# Shaping a nanobody against a phage tail assembly chaperone

The starting design is a nanobody of 113 residues, directed at a phage tail assembly chaperone from Paracoccaceae. It has no well-defined seat on the target: modelling cannot settle how the two proteins meet. All structures and binding effects described here come from computation, not from experiment.

Target sequence, possibly a single domain of the protein: MFNVVTIPKFTRTVKVQVPDGDSHVEQSFKANFQVLSDDKSEGLNWSDIDGIKAFLREAMISADELVDEKNEPVAFSDEIREGLLSLPYVRVALLKTYTLAQVQESVGN

Starting nanobody: QVQLQESGGGLVQPGGSLRLSCAASGTGFNLLVMGWYRQAPGKERELVASIYGVDKTKYAESVEGRFTISRDNVKNTLYLQMNSLKPEDTAMYYCRDGLWDSWGQGTQVTVSS

Here is the predicted structure of the unmutated complex.
Amino acid sequence: MFNVVTIPKFTRTVKVQVPDGDSHVEQSFKANFQVLSDDKSEGLNWSDIDGIKAFLREAMISADELVDEKNEPVAFSDEIREGLLSLPYVRVALLKTYTLAQVQESVGN
Amino acid sequence: QVQLQESGGGLVQPGGSLRLSCAASGTGFNLLVMGWYRQAPGKERELVASIYGVDKTKYAESVEGRFTISRDNVKNTLYLQMNSLKPEDTAMYYCRDGLWDSWGQGTQVTVSS
């Protein structure tokens, strides 16, 4: 049985390779996603960074387990969303996580 | 930082074929949103082909049916197979990673008899 009316939502841990000196450290947060239809994704300009950000802005409804530099919790907001989406290494992690969830590449882990 | 290096350009006769490669290096990349662009002298850089999402592709109208974009995530390499080349395809070809907003240095393709 397949529900043809509702838009699926899912939560994933997003693992991010954050630049640190001459190397990287892994940080993570929980992202709450919704599945975007082909109509919505095909209408975006994937050749433009603003189009990629628009896709991710629509796909990621909210996020949890965010902290500031003092390890204090940070609530998700429009300002935080735009800050996350402005970072290339965050965009890579978000799209990778979203894409893998769509194709069930980790089924049976 | 993602670094991109194109190769495979050269001089070819009309009707010929070339395969461009774009080797990607760096930490944290995965070729999720990649594209090939070209720029002829005096013209704006234009999208030739892109690959995104789960193997979705898009092509400029001028190359559809003749060019094929693909990627090899094991080799971290993006490809552009160019068939039935025309003089109008003469340009510097650039590889781009859309998520990092990174460009290669380009490889020249020249189609002339």

Residues are numbered sequentially along each chain, not by an antibody convention. Each mutant is built from, and compared with, the best design so far, called the incumbent.

## The three CDR loops

Checked in silico, L32F in CDR1 looks like a binder downgrade. Phenylalanine keeps the position hydrophobic but makes it bulkier and more rigid. Neither version has a reliable placement on the target, so contacts cannot explain the loss. Leu32 stays.

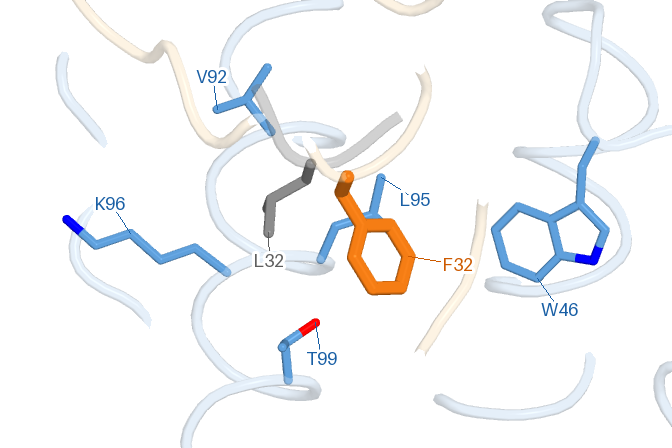
The L32F mutation near target Trp46, Val92, Leu95, Lys96 and Thr99, with the old side chain in gray, the new one in orange and target residues in blue. These views use one predicted model apiece and draw its polar contacts as dashes; some don't hold up in repeat predictions, and the text doesn't count them.

The V54Y mutant, altered in CDR2, is predicted to bind neither better nor worse than the incumbent. Where the valine had no definable partners, the tyrosine lies against target Thr99 and Val103. These contacts bring no net gain, and Val54 is retained.

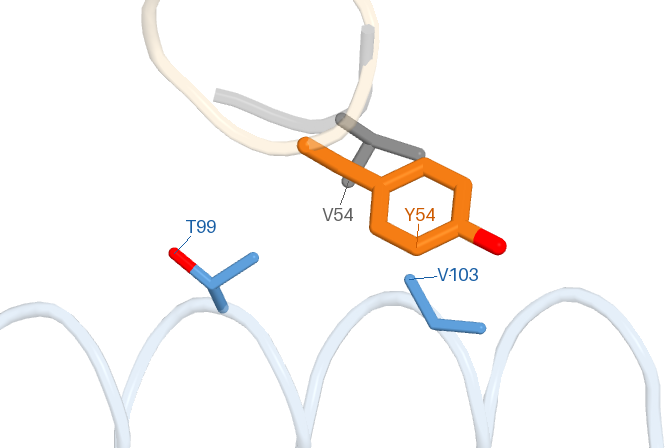
The V54Y mutation beside target Thr99 and Val103.

Between L99D in CDR3 and the incumbent, the predicted binding advantage goes to the incumbent. The complex is unresolved with either residue. Aspartate replaces a hydrophobic side chain with a charged one, which would be costly to bury if this position has to meet a nonpolar surface.

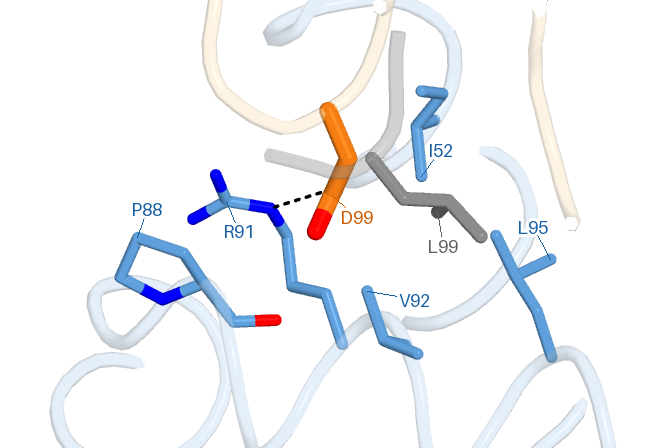
The L99D mutation near target Ile52, Pro88, Arg91, Val92 and Leu95.

In silico, L99S also looks like a step down, and the binding mode is still undefined. Serine is small, polar and uncharged, so negative charge cannot account for both results at this position. The shared loss of leucine's hydrophobic bulk is a likelier cause, and the starting design remains the incumbent.

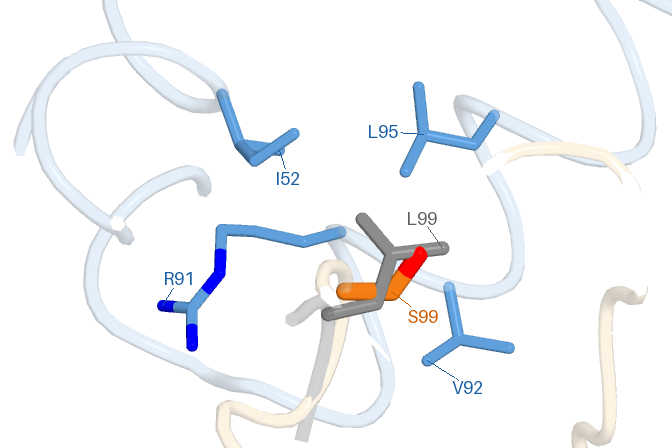
The L99S mutation near target Ile52, Arg91, Val92 and Leu95.

The N30W+G98T mutant is predicted to be a far better binder than the incumbent, and the nanobody now takes up a definite position. In CDR1, the new Trp30 rests against target Lys96, whose long aliphatic stem suits an aromatic ring. In CDR3, Thr98 touches target Ser47 and Ile52, supplying a side chain where glycine had none and perhaps stiffening the loop. Because the mutations arrive together, neither can be given the credit alone. Both are carried forward.

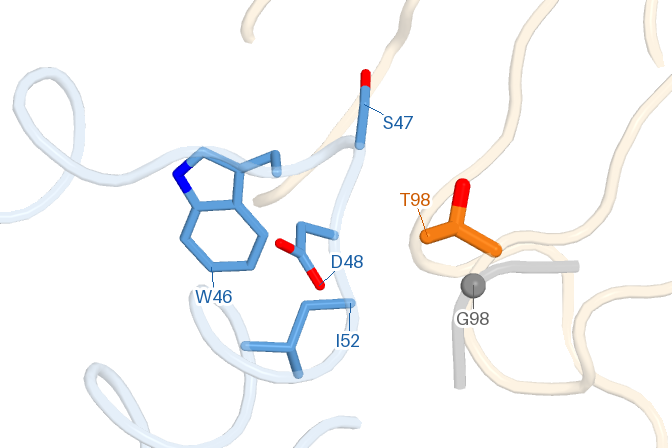
The G98T mutation of N30W+G98T, with target Trp46, Ser47, Asp48 and Ile52.

Against this new incumbent, L99M has the advantage in predicted binding. Leu99 contacts Ile52, Val92 and Leu95, a hydrophobic patch on the target's helices; methionine keeps those partners and adds target Arg91. Elsewhere, binder Trp30 reaches target Leu100 and binder Leu32 reaches target Val92. A flexible, unbranched side chain may fit the patch more closely, and its nonpolar character agrees with the poorer showing of aspartate and serine. Met99 joins the incumbent.

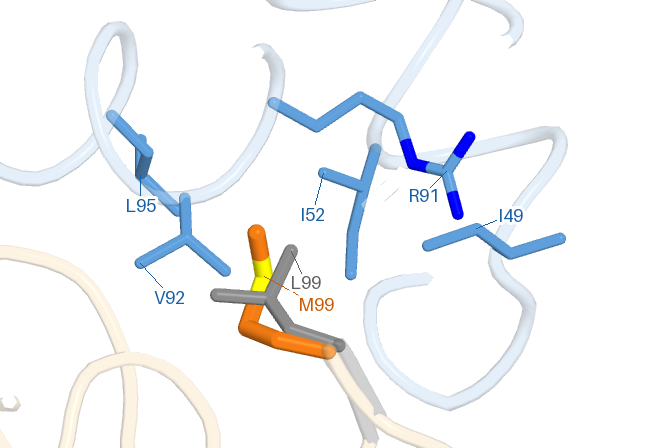
The L99M mutation among target Ile49, Ile52, Arg91, Val92 and Leu95.

## The base of CDR3 and the neighboring loops

Checked in silico, V33F+R96G looks like a major downgrade. In the incumbent, Val33 of CDR1 sits against target Trp46 and Ile52, while Arg96 of CDR3 hydrogen-bonds to the backbone of target Ser47. The mutant no longer docks in any dependable way. Phenylalanine may crowd the valine's site, and glycine has no side chain to make the bond, but this pair cannot show how the damage divides.

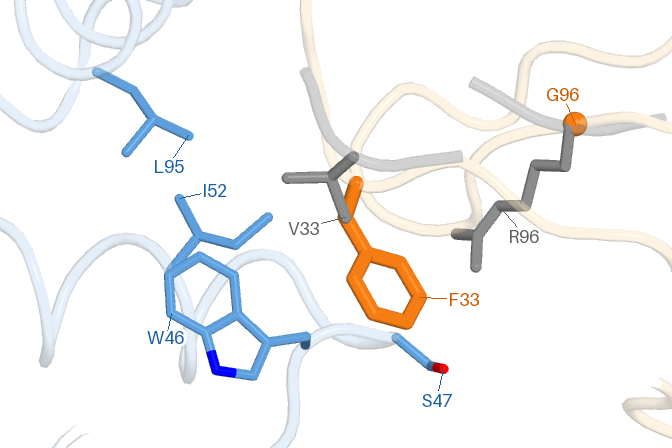
The V33F+R96G mutant laid onto the earlier design's pose, with target Trp46, Ser47, Ile52 and Leu95.

The R96T mutant looks, by prediction, like a worse binder than the incumbent. The hydrogen bond to target Ser47 disappears, and threonine finds no lasting partner on the target. Although it has a hydroxyl, it is probably too short to span the distance that arginine covers. A new contact between binder Thr98 and target Asp48 does not make up the difference.

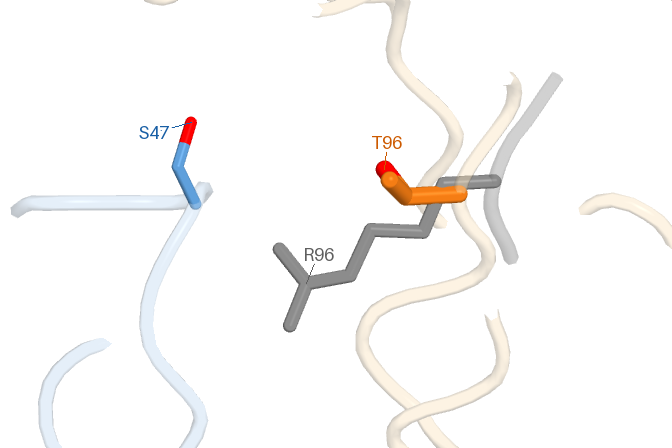
The R96T mutation opposite target Ser47.

For R96I, predicted binding favors the incumbent by a wide margin. Isoleucine likewise loses the bond to target Ser47 and makes no stable contact of its own. Binder Thr98 again picks up target Asp48, but this time binder Trp30 also lets go of target Leu100. Together, the two replacements suggest that position 96 needs both length and a hydrogen-bond donor, so Arg96 stays.

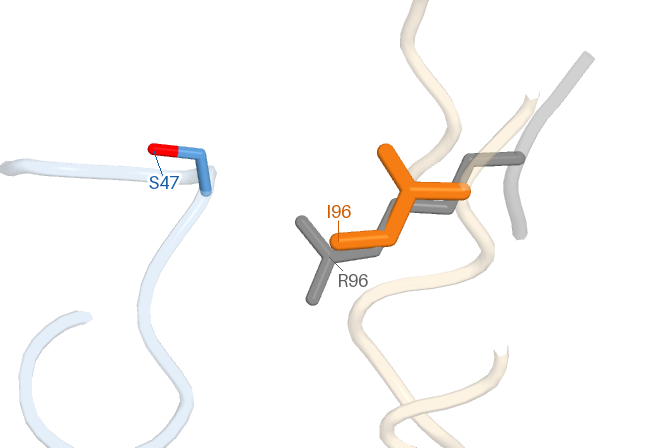
The R96I mutation opposite target Ser47.

In silico, G28A+M99F comes out as a severe downgrade. Gly28 in CDR1 has no persistent target contact, whereas Met99 engages target Ile52, Arg91, Val92 and Leu95; with both replaced, the complex loses its defined arrangement. A rigid ring may not fit where methionine does, or alanine may restrict a backbone conformation that glycine allows. The two effects cannot be separated, and neither mutation is kept.

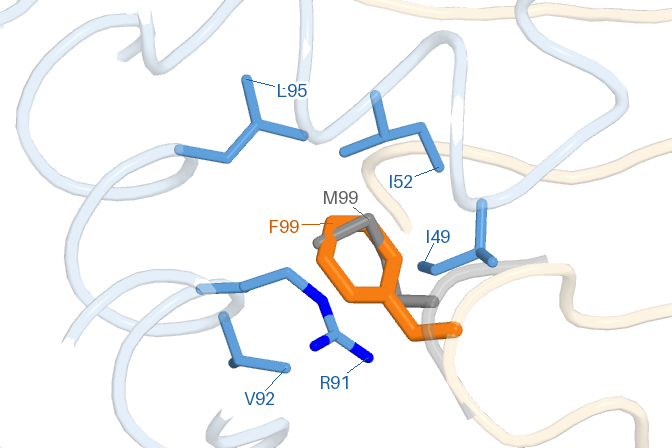
The M99F mutation of G28A+M99F, with target Ile49, Ile52, Arg91, Val92 and Leu95.

The Y52I mutant in CDR2 is predicted to be a much worse binder than the incumbent. Binder Tyr52 lies against target Trp46. Isoleucine still touches that residue, and binder Val54 even gains a contact with target Thr99, so the list of partners does not explain the drop. One plausible reading is that a flat aromatic ring complements the tryptophan much better than a branched aliphatic group does.

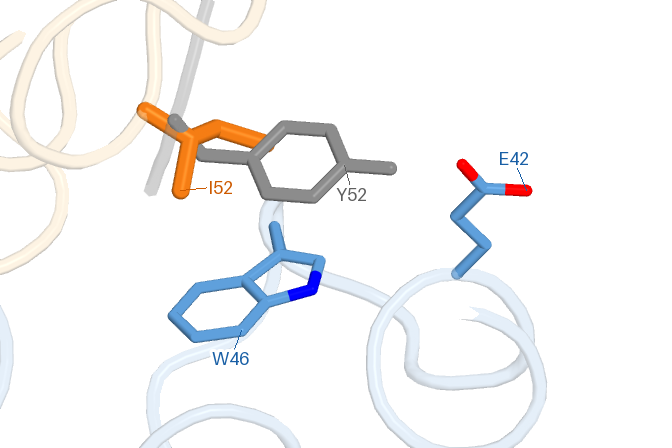
The Y52I mutation near target Glu42 and Trp46.

## CDR1 and the adjoining CDR3 surface

Set against the incumbent, F29V in CDR1 takes the advantage in computed binding. Neither phenylalanine nor valine holds a contact with the target, and binder Trp30 actually loses its contact with target Leu100. The gain therefore has no evident source at the interface, though a smaller residue might let the loop settle more favorably. Val29 is carried forward.

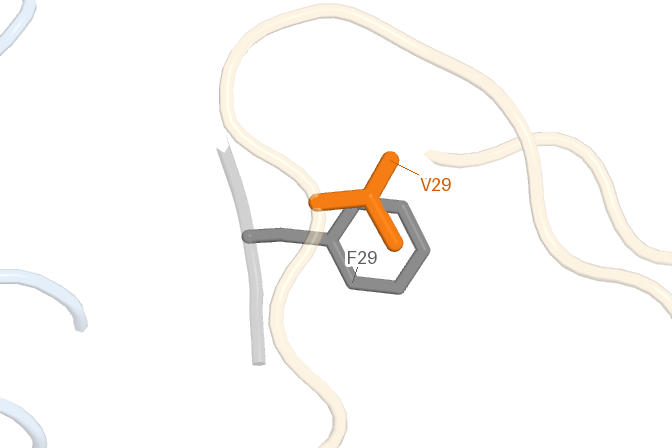
The F29V mutation, with no target residue near enough to be drawn.

Checked in silico, T98R in CDR3 looks like a steep downgrade. Thr98 touches both Ser47 and Ile52 of the target. Arginine stays against Ser47 and hydrogen-bonds to its backbone, but gives up Ile52, while binder Arg96 loses its own bond to Ser47. The two arginines appear to compete for one site, so the mutant merely exchanges a hydrogen bond while sacrificing hydrophobic contact. Thr98 remains.

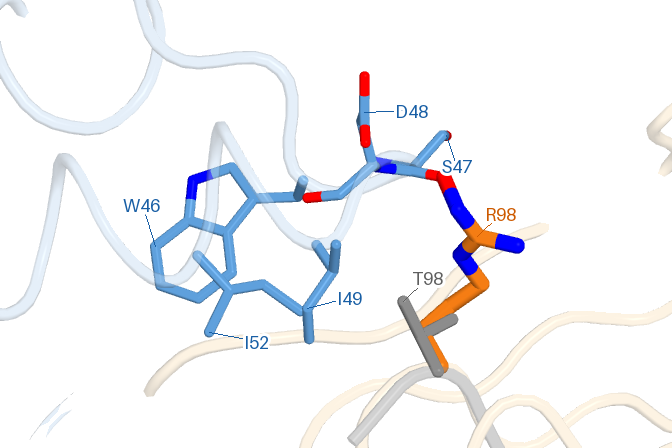
The T98R mutation near target Trp46, Ser47, Asp48, Ile49 and Ile52.

The T27S mutant in CDR1 is expected to bind about as well as the incumbent. Thr27 leans on His24, in a strand of the target, and serine, one methyl group smaller, only grazes it. The contact seems to contribute little, and the incumbent is unchanged.

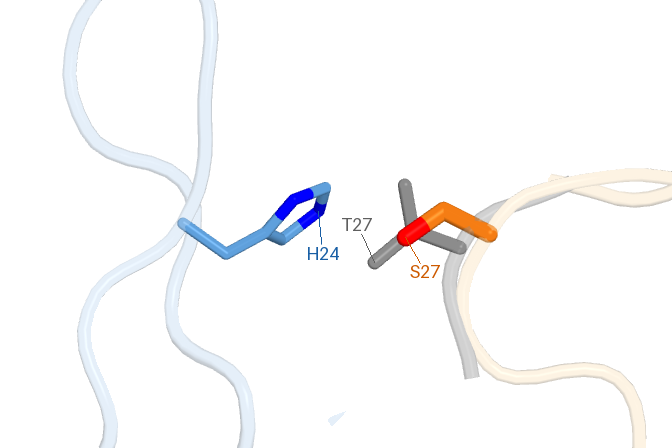
The T27S mutation beside target His24.

When V33N is compared with the incumbent, predicted binding favors the incumbent. Asparagine keeps the contact with target Ile52 but trades valine's packing against target Trp46 for a hydrogen bond to that residue's backbone. Binder Thr98 also gains target Asp48. A polar amide must shed water to enter these hydrophobic surroundings, and the new bond probably does not repay that cost. Val33 stays.

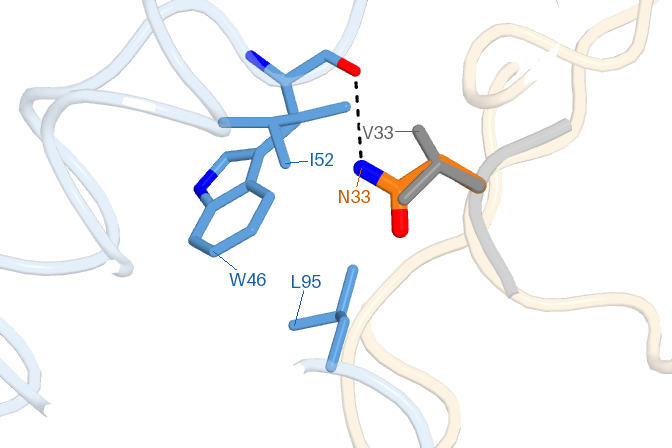
The V33N mutation near target Trp46, Ile52 and Leu95.

## The loops along the target's C-terminal helix

In silico, L32W registers as a large downgrade. Binder Leu32 nestles against target Val92, Leu95 and Lys96; tryptophan keeps only Leu95 and reaches Thr99 instead. Binder Trp30 gains target Leu95, and the backbone of binder Met99 gains a hydrogen bond to target Arg91, but the salt bridge between binder Lys56 and target Asp38 breaks. The bulky ring seems to shift the nanobody on its target. Phenylalanine also fared worse here, in the starting design, which suggests that the site prefers a smaller, aliphatic side chain.

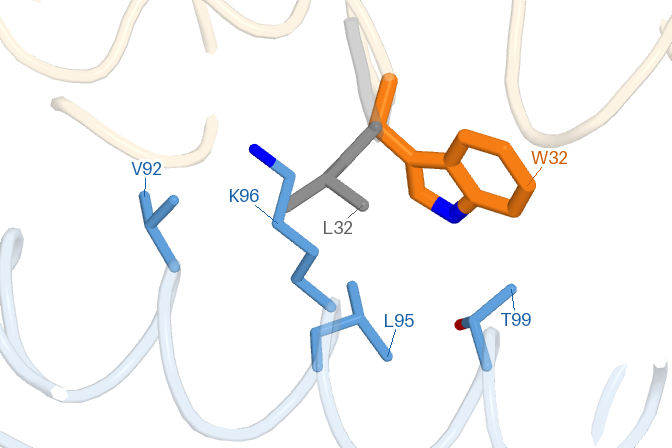
The L32W mutation along target Val92, Leu95, Lys96 and Thr99.

The V54T mutant in CDR2 looks like neither a better nor a worse binder than the incumbent in prediction. Valine contacts target Val103, whereas the similarly shaped but more polar threonine just brushes target Thr99, Gln102 and Val103. Since tyrosine was also neutral in the starting design, this is probably a tolerant edge of the interface. Val54 is kept.

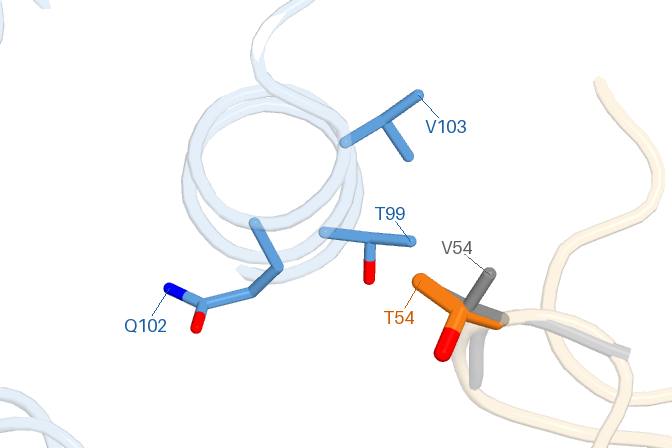
The V54T mutation near target Thr99, Gln102 and Val103.

Between W100F in CDR3 and the incumbent, the computed binding advantage lies with the incumbent. Binder Trp100 covers target Pro88, Tyr89 and Val92. Phenylalanine retains Pro88 and Val92 but no longer reaches Tyr89. Being aromatic is apparently not enough here, and the broader surface of tryptophan's fused rings seems to matter.

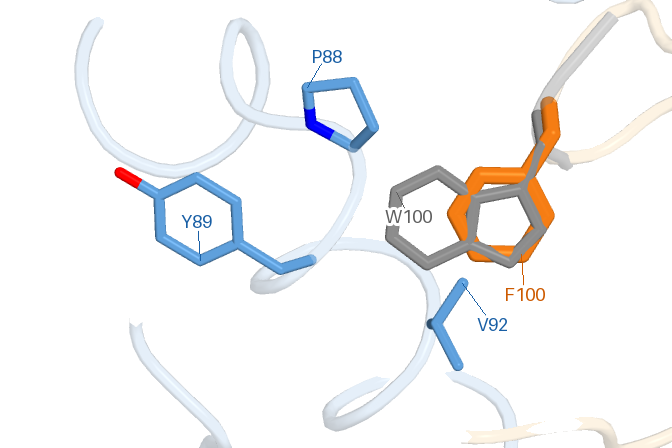
The W100F mutation against target Pro88, Tyr89 and Val92.

## The complete interface

The best design overall carries F29V+N30W+G98T+L99M. It is predicted to bind far better than the starting nanobody, and its interface is modelled with confidence.

Its sequence: QVQLQESGGGLVQPGGSLRLSCAASGTGVWLLVMGWYRQAPGKERELVASIYGVDKTKYAESVEGRFTISRDNVKNTLYLQMNSLKPEDTAMYYCRDTMWDSWGQGTQVTVSS

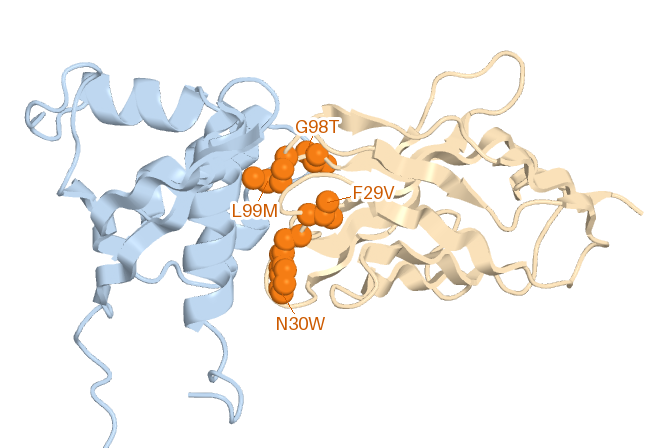
The whole complex, with the target in pale blue, the nanobody in pale orange and the side chains that differ from the start as orange spheres.

The predictions favor a binder that covers the target's hydrophobic helical surface with closely matched side chains. On the binder, that means flexible methionine at 99 against target Ile52, Arg91, Val92 and Leu95, leucine at 32 against target Val92, Leu95 and Lys96, and broad tryptophan at 100 over target Pro88, Tyr89 and Val92. Binder Trp30, beside target Lys96, is favored together with Thr98, although their separate shares of the gain are unknown.

At the target's Trp46 and Ser47 loop, the predictions favor an aromatic residue at binder position 52, a small nonpolar one at 33 and compact threonine at 98. Binder Arg96 supplies a long hydrogen-bond donor for the Ser47 backbone. Binder Lys56 forms a salt bridge with target Asp38, though it is never mutated itself. Binder positions 27 and 54 appear forgiving, and valine is preferred to phenylalanine at 29 without touching the target.

The changes to avoid, by these predictions, are polar residues at binder positions 33 and 99, aromatic bulk at 32, loss of the ring at 52, a smaller ring at 100, a shorter side chain at 96 and a competing arginine at 98. A new hydrogen bond is not favored here when it comes at the expense of well-fitted hydrophobic contact.